Reshaping a nanobody against a Klebsiella LysR regulator

The target was a LysR family transcriptional regulator from Klebsiella pneumoniae, possibly just one domain of the protein. The modelled binding site spanned several helices and their adjoining loops, a surface of both hydrophobic and charged side chains.

Target sequence: MQMNLFENIKIFIEIVDAGSFAQAAENLQIHRPAVTKALQQLEQESGVRLLQRTTRRLYLTPEGEEFLSSQQTVALPGRRTAGVVRAGPADPRSAAR

The binder was a 121-residue nanobody, which at first could not be placed confidently on the target.

Starting sequence: QVQLQESGGGLVQPGGSLRLSCAASGRIFGILLMSWFRQAPGKEREFVAVAIARGSHTFYADSVQGRFTVSRDDAKNTVYLQMNSLKPEDTAVYYCAIVSYVFGHGYTEYWGQGTQVTVSS

Predicted structure:
């Protein structure tokens, strides 16, 4: 758990930046199941759902947005959000893939 | 360029306490994690503790749970590690690490130079 926590957070960030689990796995050069496991472990440890998937898109939950939020210095949203959008209230319908 | 400076290390007897500090200089946008790692002679660097953004979540390695407390002062870009009930097994160089994340720009790791902690009678 301890060593995995730091790595799981890095993997979560890559899922968000890449917009998909598959692309994150490719970028990190790890297998897709490891990406899914990392997110599941992080959500278990945090007690909240961080991402939500629909049939068309991957969404940050409000808790996921809060988790990634930095202090007043987070002011530079980028262009890497095509596959991941801001979600409404959390819905634990995401599936491990 | 961002630089991390650890301080507070030293020699202490078993059962003693130390408080480490790590201050970031320079401009860091989007600080997400402020954390501590350690490396004992001949061993790989291992995770010790982390304070996640806004300080609402802290996590500890099992070996230090209940003895160490991580905290952060975001106004000063500083992370602290209060180490109590120190054991000889805690002897290591302690490194500060900061992860920043800016949505759309990715994430960056910053590492300090380390401060020596020695626990011996």
């Amino acid at each position: 758990m301890q060593m995995n926590l730091f790595e799981n957070i890095k993997i979560f960030i890559e899922i968000v930046d890449a917009g998909s689990f598959a692309q994150a796995a490719e970028n990190l050069q790890i297998h897709r199941p490891a990406v899914t496991k990392a997110l599941q472990q992080l959500e278990q440890e945090s007690g909240v759902r961080l991402l939500q998937r629909t049939t068309r898109r991957l969404y940050l939950t409000p808790e996921g947005e809060e988790f990634l939020s930095s202090q007043q210095t987070v002011a530079l949203p980028g262009r890497r959000t095509a596959g991941v959008v801001r979600a409404g209230p959390a819905d634990p319908r995401s599936a491990a893939r | 360029q961002v630089q991390l400076q650890e301080s507070g290390g030293g020699l202490v007897q078993p059962g003693g306490s130390l408080r480490l500090s790590c201050a970031a200089s320079g401009r860091i946008f989007g600080i997400l994690l402020m954390s501590w790692f350690r490396q004992a002679p001949g061993k790989e660097r291992e995770f010790v503790a982390v304070a996640i953004a806004r300080g609402s979540h802290t996590f500890y390695a099992d070996s230090v749970q209940g003895r160490f407390t991580v905290s952060r002062d975001d106004a000063k870009n500083t992370v602290y590690l209060q180490m109590n009930s120190l054991k000889p097994e805690d002897t290591a160089v302690y490194y500060c690490a900061i992860v920043s994340y800016v949505f759309g720009h990715g994430y960056t790791e910053y590492w300090g130079q380390g401060t020596q902690v020695t626990v011996s009678s």

Every structure and every effect on binding described here was computed, and none was measured. Each round mutated the reference, meaning the best binder so far, and was judged against it. Residues belong to the binder unless marked as the target's, and numbering runs sequentially along each chain, not by an antibody scheme.

In round 1, what G30->N produced was tighter predicted binding. The nanobody now took up a well-defined pose, although the new asparagine in CDR1 made no stable contact with the target, so contacts did not explain the gain. Glycine is unusually flexible, and replacing it may have steadied the loop. This variant became the reference.

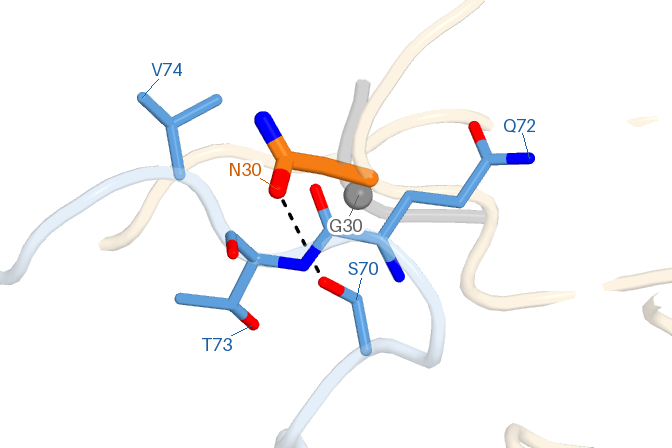
G30->N near target S70, Q72, T73 and V74, with the old side chain in gray, the new one in orange and target residues in blue. Here and below, any dashes link polar atoms that lie close in one sampled model; only those that persist from model to model count as bonds in the text.

With Y101->R in round 2, predicted binding suffered. The CDR3 tyrosine had rested against target I13 and D17 and hydrogen-bonded to that aspartate. With arginine, no reliable pose emerged. A positive charge might seem a natural partner for aspartate, but the flexible chain probably could not replace the ring's packing. The reference kept Y101.

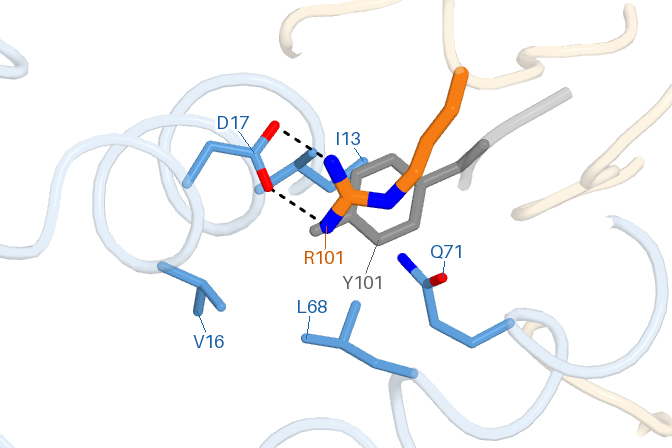
Y101->R beside target I13, V16, D17 and L68.

When the binder took on F29->D and H57->F in round 3, the result was an improvement in predicted binding. Position 29 made no lasting contact in either form. In CDR2, H57 had lain against target F67, whereas phenylalanine covered both target E66 and F67. A53 also came against target F67, while S35 eased away from target F6. A less polar ring plausibly suited this aromatic patch, though neither mutation was tested alone. Both were carried forward.

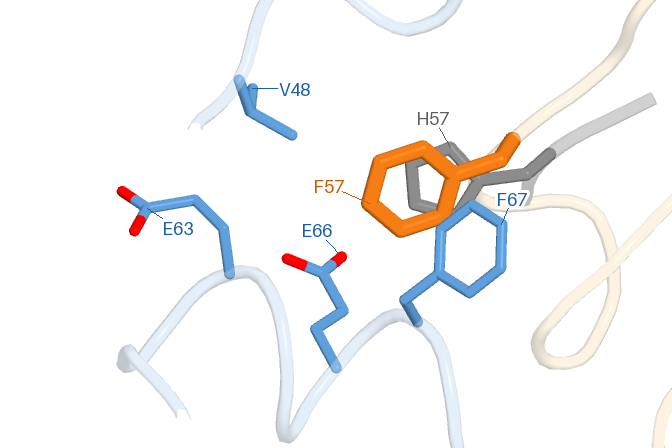
H57->F beside target V48, E63, E66 and F67.

With S56->G and Y107->L included in round 4, the binder was predicted to underperform the reference. Glycine gave up the serine's hydrogen bond to target E66, while leucine still met target K10 and I13 as the tyrosine had. Elsewhere in CDR3, Y101 left target L68, F103 left target V16, and the G106 backbone lost its hydrogen bond to target D17. Either mutation could have been responsible, and neither was kept.

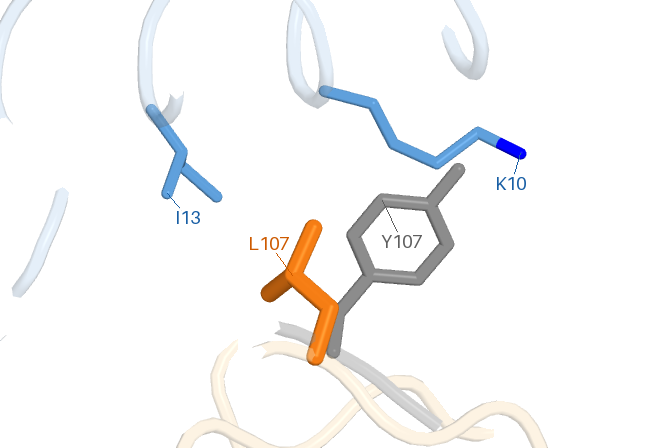
Y107->L beside target K10 and I13.

F103->L, applied in round 5, yielded a binder predicted to be about equivalent to the reference. Phenylalanine had packed against target V16 and L76, whereas leucine only grazed target V16 and D17. That so much packing could go with so little effect suggested that this CDR3 ring contributed little. F103 stayed.

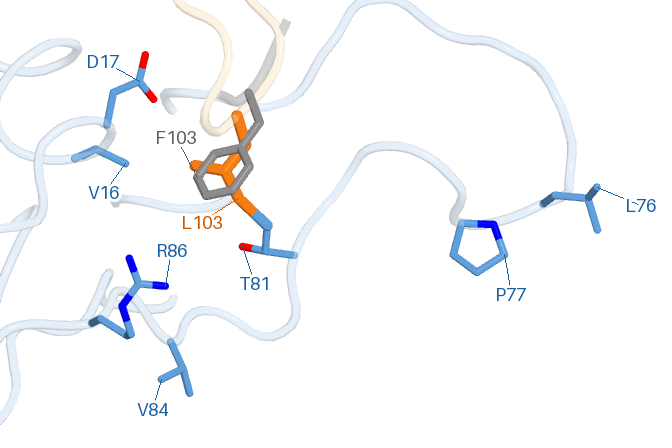
F103->L near target V16, D17, L76 and R86.

In round 6, the form carrying S56->G, F103->A, G106->R and Y107->F gripped the target less tightly in the model. The hydrogen bonds from S56 to target E66 and from the G106 backbone to target D17 disappeared. A103 merely brushed target D17 and R106 found no steady partner, although F107 still lay against target K10 and I13. The pose moved, bringing F57 to target E63 but parting A53 from target F67 and Y101 from target L68. The set was discarded with no single cause identified.

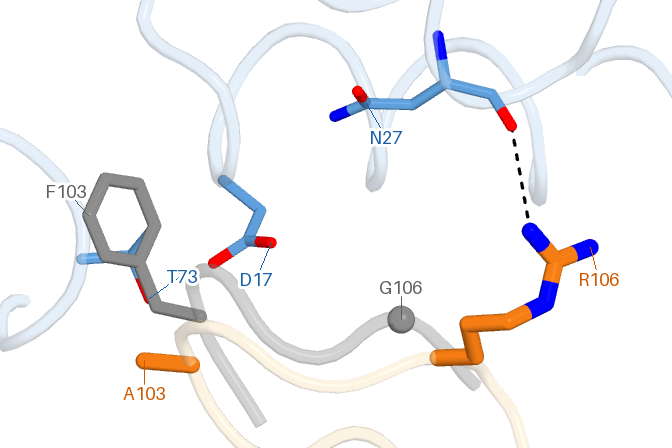
F103->A and G106->R with target D17, N27 and T73.

Round 7 tried Y101->R on the newer reference, and what it produced was weaker predicted binding. This time arginine did form a salt bridge with target D17, but the tyrosine's packing against target I13 and L68 was gone. F103 also left target V16, and the G104 backbone lost its hydrogen bond to target D17. A charge pair apparently could not make up for a ring that served hydrophobic and polar neighbours at once. Tyrosine was retained.

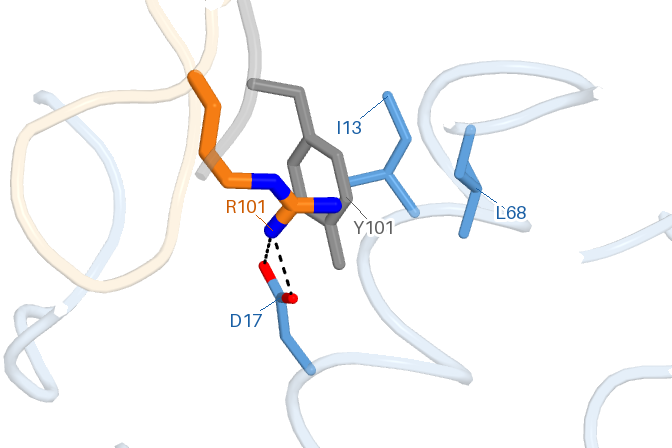
Y101->R beside target I13, D17 and L68.

As for I31->S, L32->Y, F103->M and Y107->Q in round 8, predicted binding declined. S31 lost the isoleucine's faint contact with target S70 and Q71. Y32 kept target I13 but not L68, Q107 kept target K10 but not I13, and M103 lay against target D17 instead of V16 and L76. In the altered pose, Y101 no longer packed against or hydrogen-bonded to target D17. Thinner coverage of this hydrophobic patch was a likely cause, and the reference stood.

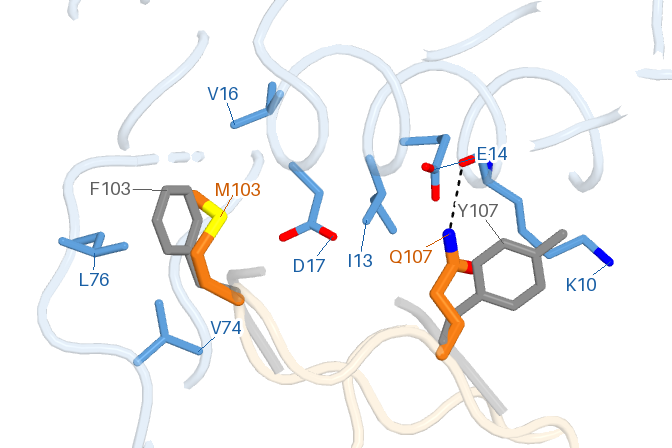
F103->M and Y107->Q near target K10, I13, V16, D17 and L76.

When the binder took on I31->L, L32->A, F57->T and Y101->T in round 9, the result was a large loss of predicted binding. The variant could not be placed with confidence. In the reference, I31 had only skimmed the target, but L32 and Y101 had both covered target I13 and L68, and F57 had covered target E66 and F67. Shrinking those side chains together probably removed too much packing surface. None of the mutations was kept.

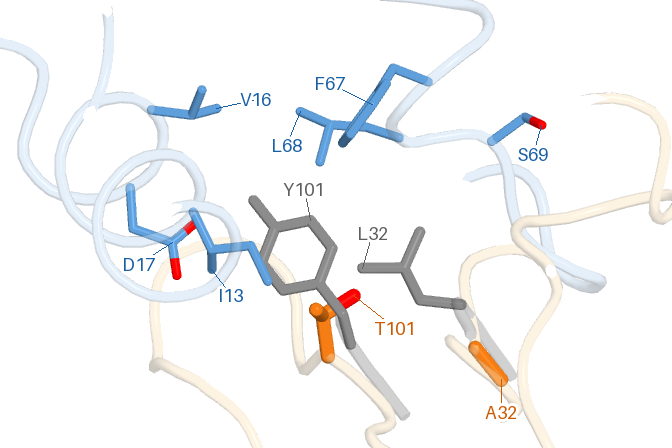
Y101->T and L32->A near target I13, D17, F67 and L68.

With F103->Y included in round 10, the binder was expected to track the reference closely. Tyrosine preserved the contact with target V16 and exchanged target L76 for G83 and V84. Together with the leucine result, this pointed to a tolerant position where an added hydroxyl offered no clear advantage. The reference was unchanged.

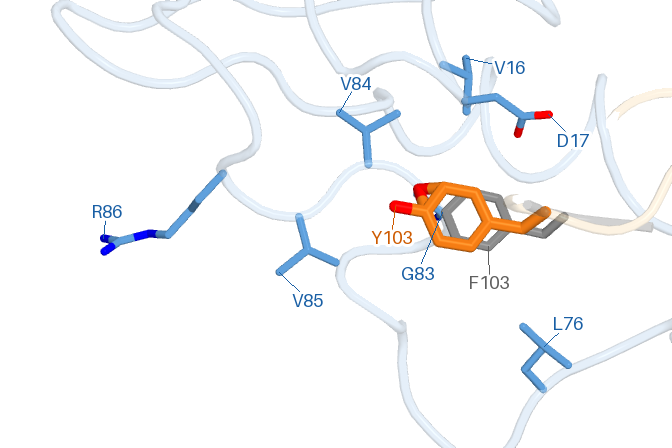
F103->Y near target V16, L76, G83 and V84.

I28->S, N30->F, F59->Y and Y107->L, applied in round 11, yielded a far looser predicted binder. No dependable pose remained. I28 had made no steady contact, but in the current reference N30 hydrogen-bonded to target Q72, Y107 covered target K10 and I13, and F59 sat among target L5, E45, S46 and F67. A hydroxyl can be costly to bury in such a pocket, though the other mutations might equally have done the damage. All were dropped.

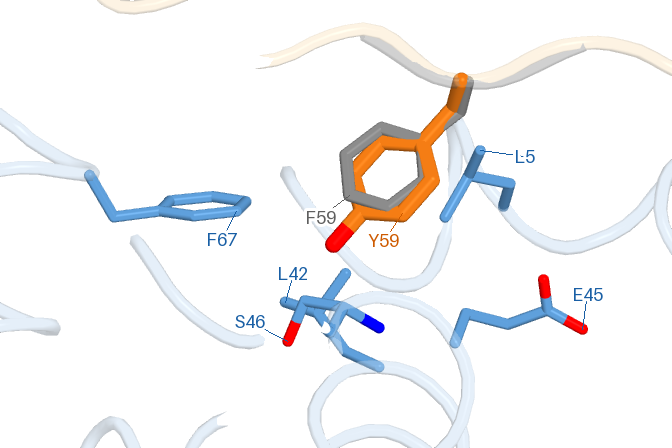
F59->Y among target L5, L42, E45, S46 and F67.

In round 12, the form with I28->L, D29->F, R54->G and V99->F was predicted to grip the target less tightly. Positions 28 and 29 still had no stable partners. Glycine removed the hydrogen bond from R54 to the backbone of target S70, while F99 met target F6 as valine had. The binder resettled, with F47 gaining target F6 and F57 gaining target S46 and V48, but Y101, G106 and Y107 lost their respective contacts with target L68, D17 and I13. The gains seemingly did not offset a loosened CDR3, and the variant was set aside.

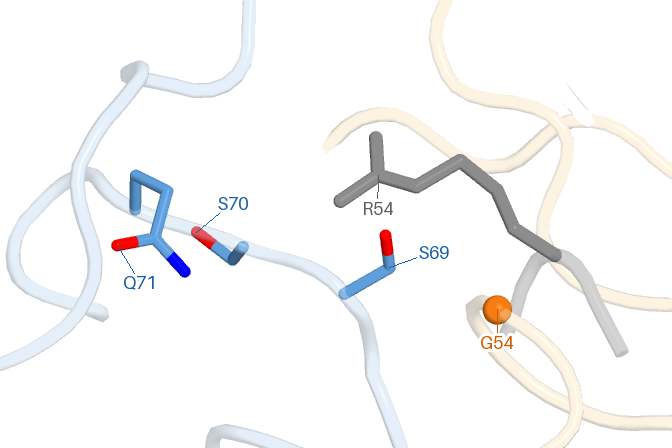
R54->G beside target S69, S70 and Q71.

What N30->L and Y107->N produced in round 13 was much weaker predicted binding. The model no longer settled on a pose. Leucine's side chain could not hydrogen-bond to target Q72, and asparagine offered much less surface than tyrosine to target K10 and I13. Either loss, or both, might have mattered, and neither mutation was adopted.

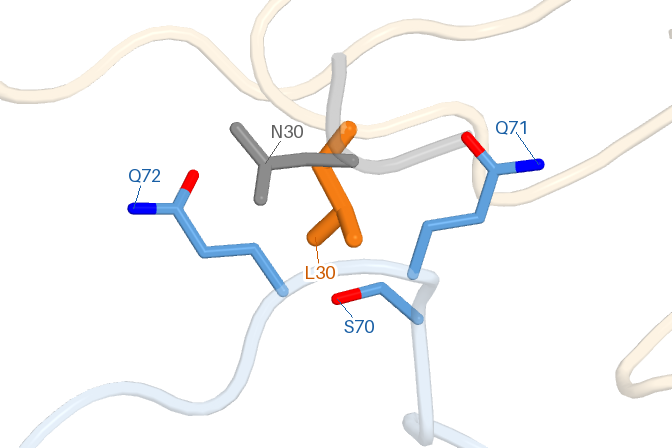
N30->L beside target S70, Q71 and Q72.

With G106->K in round 14, predicted binding was essentially unaffected. Lysine found no lasting partner, and the glycine's backbone hydrogen bond to target D17 vanished, as did the packing of L32 on target I13 and of I52 on target I9. The contacts did not explain why these losses cost so little. G106 remained in the reference.

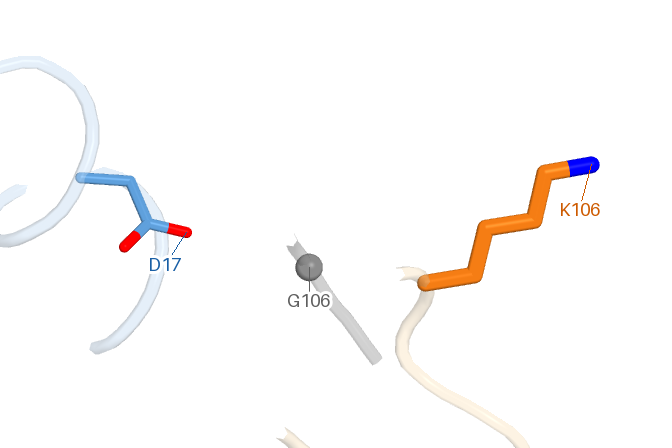
G106->K beside target D17.

When the binder took on S35->F and A53->I in round 15, the result was a steep fall in predicted binding. No trustworthy pose was found. S35 had lightly touched target F6, and A53 had fitted against target F67. Both mutations added bulk facing a target ring, so crowding at one or both positions was a reasonable inference. The smaller residues stayed.

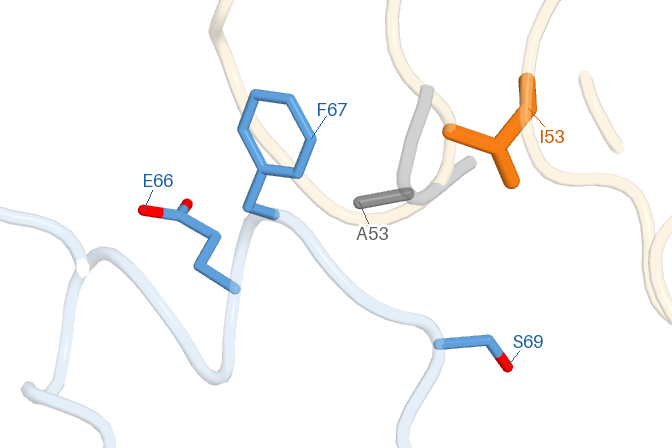
A53->I beside target E66, F67 and S69.

With N30->G, R54->E, F57->L and F59->L included in round 16, the binder was computed to fall short of the reference. G30 only grazed target Q72, and position 54 traded its hydrogen bond to target S70 for a backbone one to target Q71. L57 kept target F67 but lost E66, while L59 reached target L5 and I9 but left target E45, S46 and F67.

The pose changed as well. F47 gained target F6 and Y101 hydrogen-bonded to target E14, but L32 and A53 lost their packing, and D62 came close to the like charge of target E45. The CDR2 rings may have filled this surface better than leucines could. Nothing was carried forward.

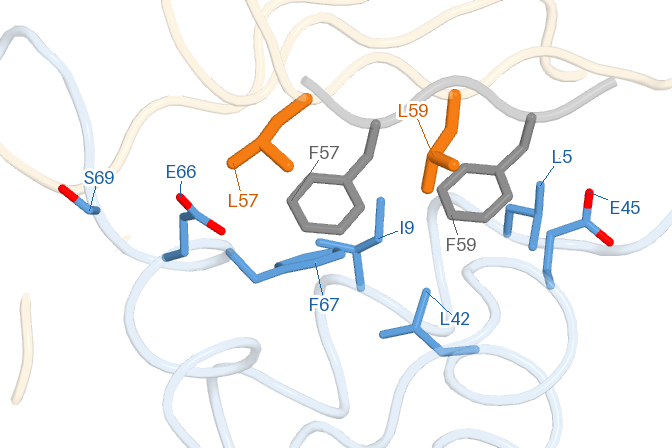
F59->L and F57->L among target L5, I9, E45, E66 and F67.

L33->F, applied in round 17, yielded a much looser binder in the prediction. Leucine had nestled against target F6 and I9, and with phenylalanine the nanobody could no longer be positioned reliably. Hydrophobic surroundings do not guarantee room for a larger hydrophobic residue, and the rigid ring probably did not fit. The mutation was rejected.

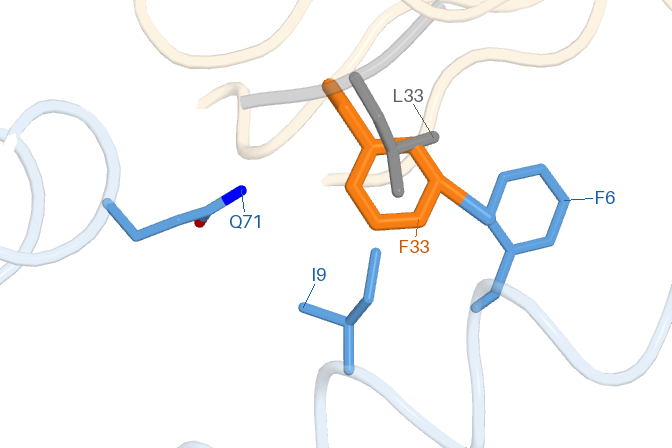
L33->F near target F6, I9 and Q71.

In round 18, the V99->I form of the binder was predicted to grip the target more tightly. Valine had packed against target F6, and isoleucine kept that contact while also reaching target K10. It preserved valine's branching near the backbone and added just one carbon, which plausibly filled a small gap beside the lysine's hydrocarbon stem. This variant became the reference.

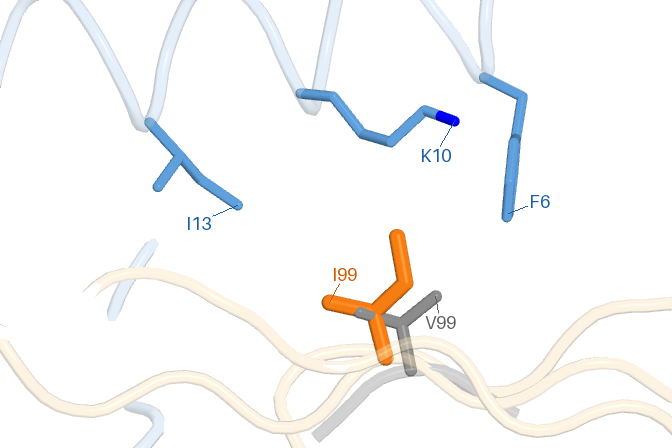
V99->I beside target F6, K10 and I13.

In round 19, what I28->T, L33->A, I52->V and A53->S produced was tighter predicted binding. Position 28 still had no steady contact, A33 withdrew from target F6 and I9, and V52 kept the isoleucine's contacts with target I9 and F67. S53 stayed against target F67 and added hydrogen bonds to target S69 and the backbone of target E66, although S56 lost its own bond to that glutamate. V50 and I99 now reached target I9, and F59 reached target L42. Trimmed side chains may have allowed closer seating while the new hydroxyl secured it, but no mutation could be credited alone. All were kept.

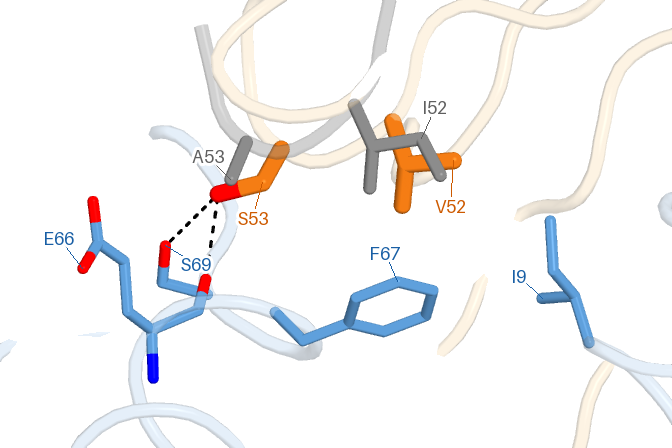
A53->S and I52->V beside target I9, E66, F67 and S69.

That variant was the best design overall, with a confidently modelled interface and far better predicted binding than the start. It carried I28->T, F29->D, G30->N, L33->A, I52->V, A53->S, H57->F and V99->I.

Final sequence: QVQLQESGGGLVQPGGSLRLSCAASGRTDNILAMSWFRQAPGKEREFVAVAVSRGSFTFYADSVQGRFTVSRDDAKNTVYLQMNSLKPEDTAVYYCAIISYVFGHGYTEYWGQGTQVTVSS

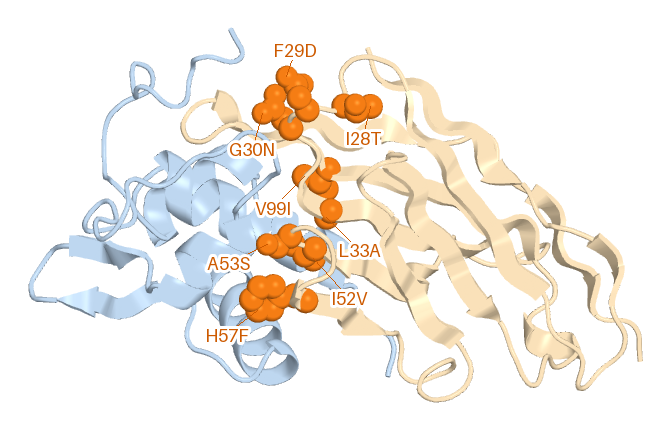
The whole final complex, with the target in pale blue, the binder in pale orange and side chains that differ from the start as orange spheres.

Against this target, the predictions favored a closely fitted hydrophobic centre. Target F6 was surrounded by S35, A97, I99 and the framework residues F37 and F47, while V50, V52 and I99 covered target I9. Isoleucine was preferred to valine at 99, and the best design had small residues at 33, 35 and 53. Around target F67, it placed phenylalanines at 57 and 59 and a hydrogen-bonding serine at 53.

In CDR3, the clearest preference was for tyrosine over arginine at 101, where the ring joined L32 on target I13 and L68 and the hydroxyl could bond to target D17. The G104 and G106 backbones also bonded to that aspartate, Y107 covered target K10, I13 and E14, and E109 formed a salt bridge with target K10. Every variant lacking Y107 fared worse, though each carried other mutations too. Position 103 tolerated leucine or tyrosine, and 106 tolerated lysine. In CDR1, asparagine was preferred to glycine at 30, perhaps for its effect on loop shape.

The predictions argued against a bulky ring at 33, enlarging 35 and 53 together, stripping several packing side chains at once, and trading the ring at 101 for a salt bridge.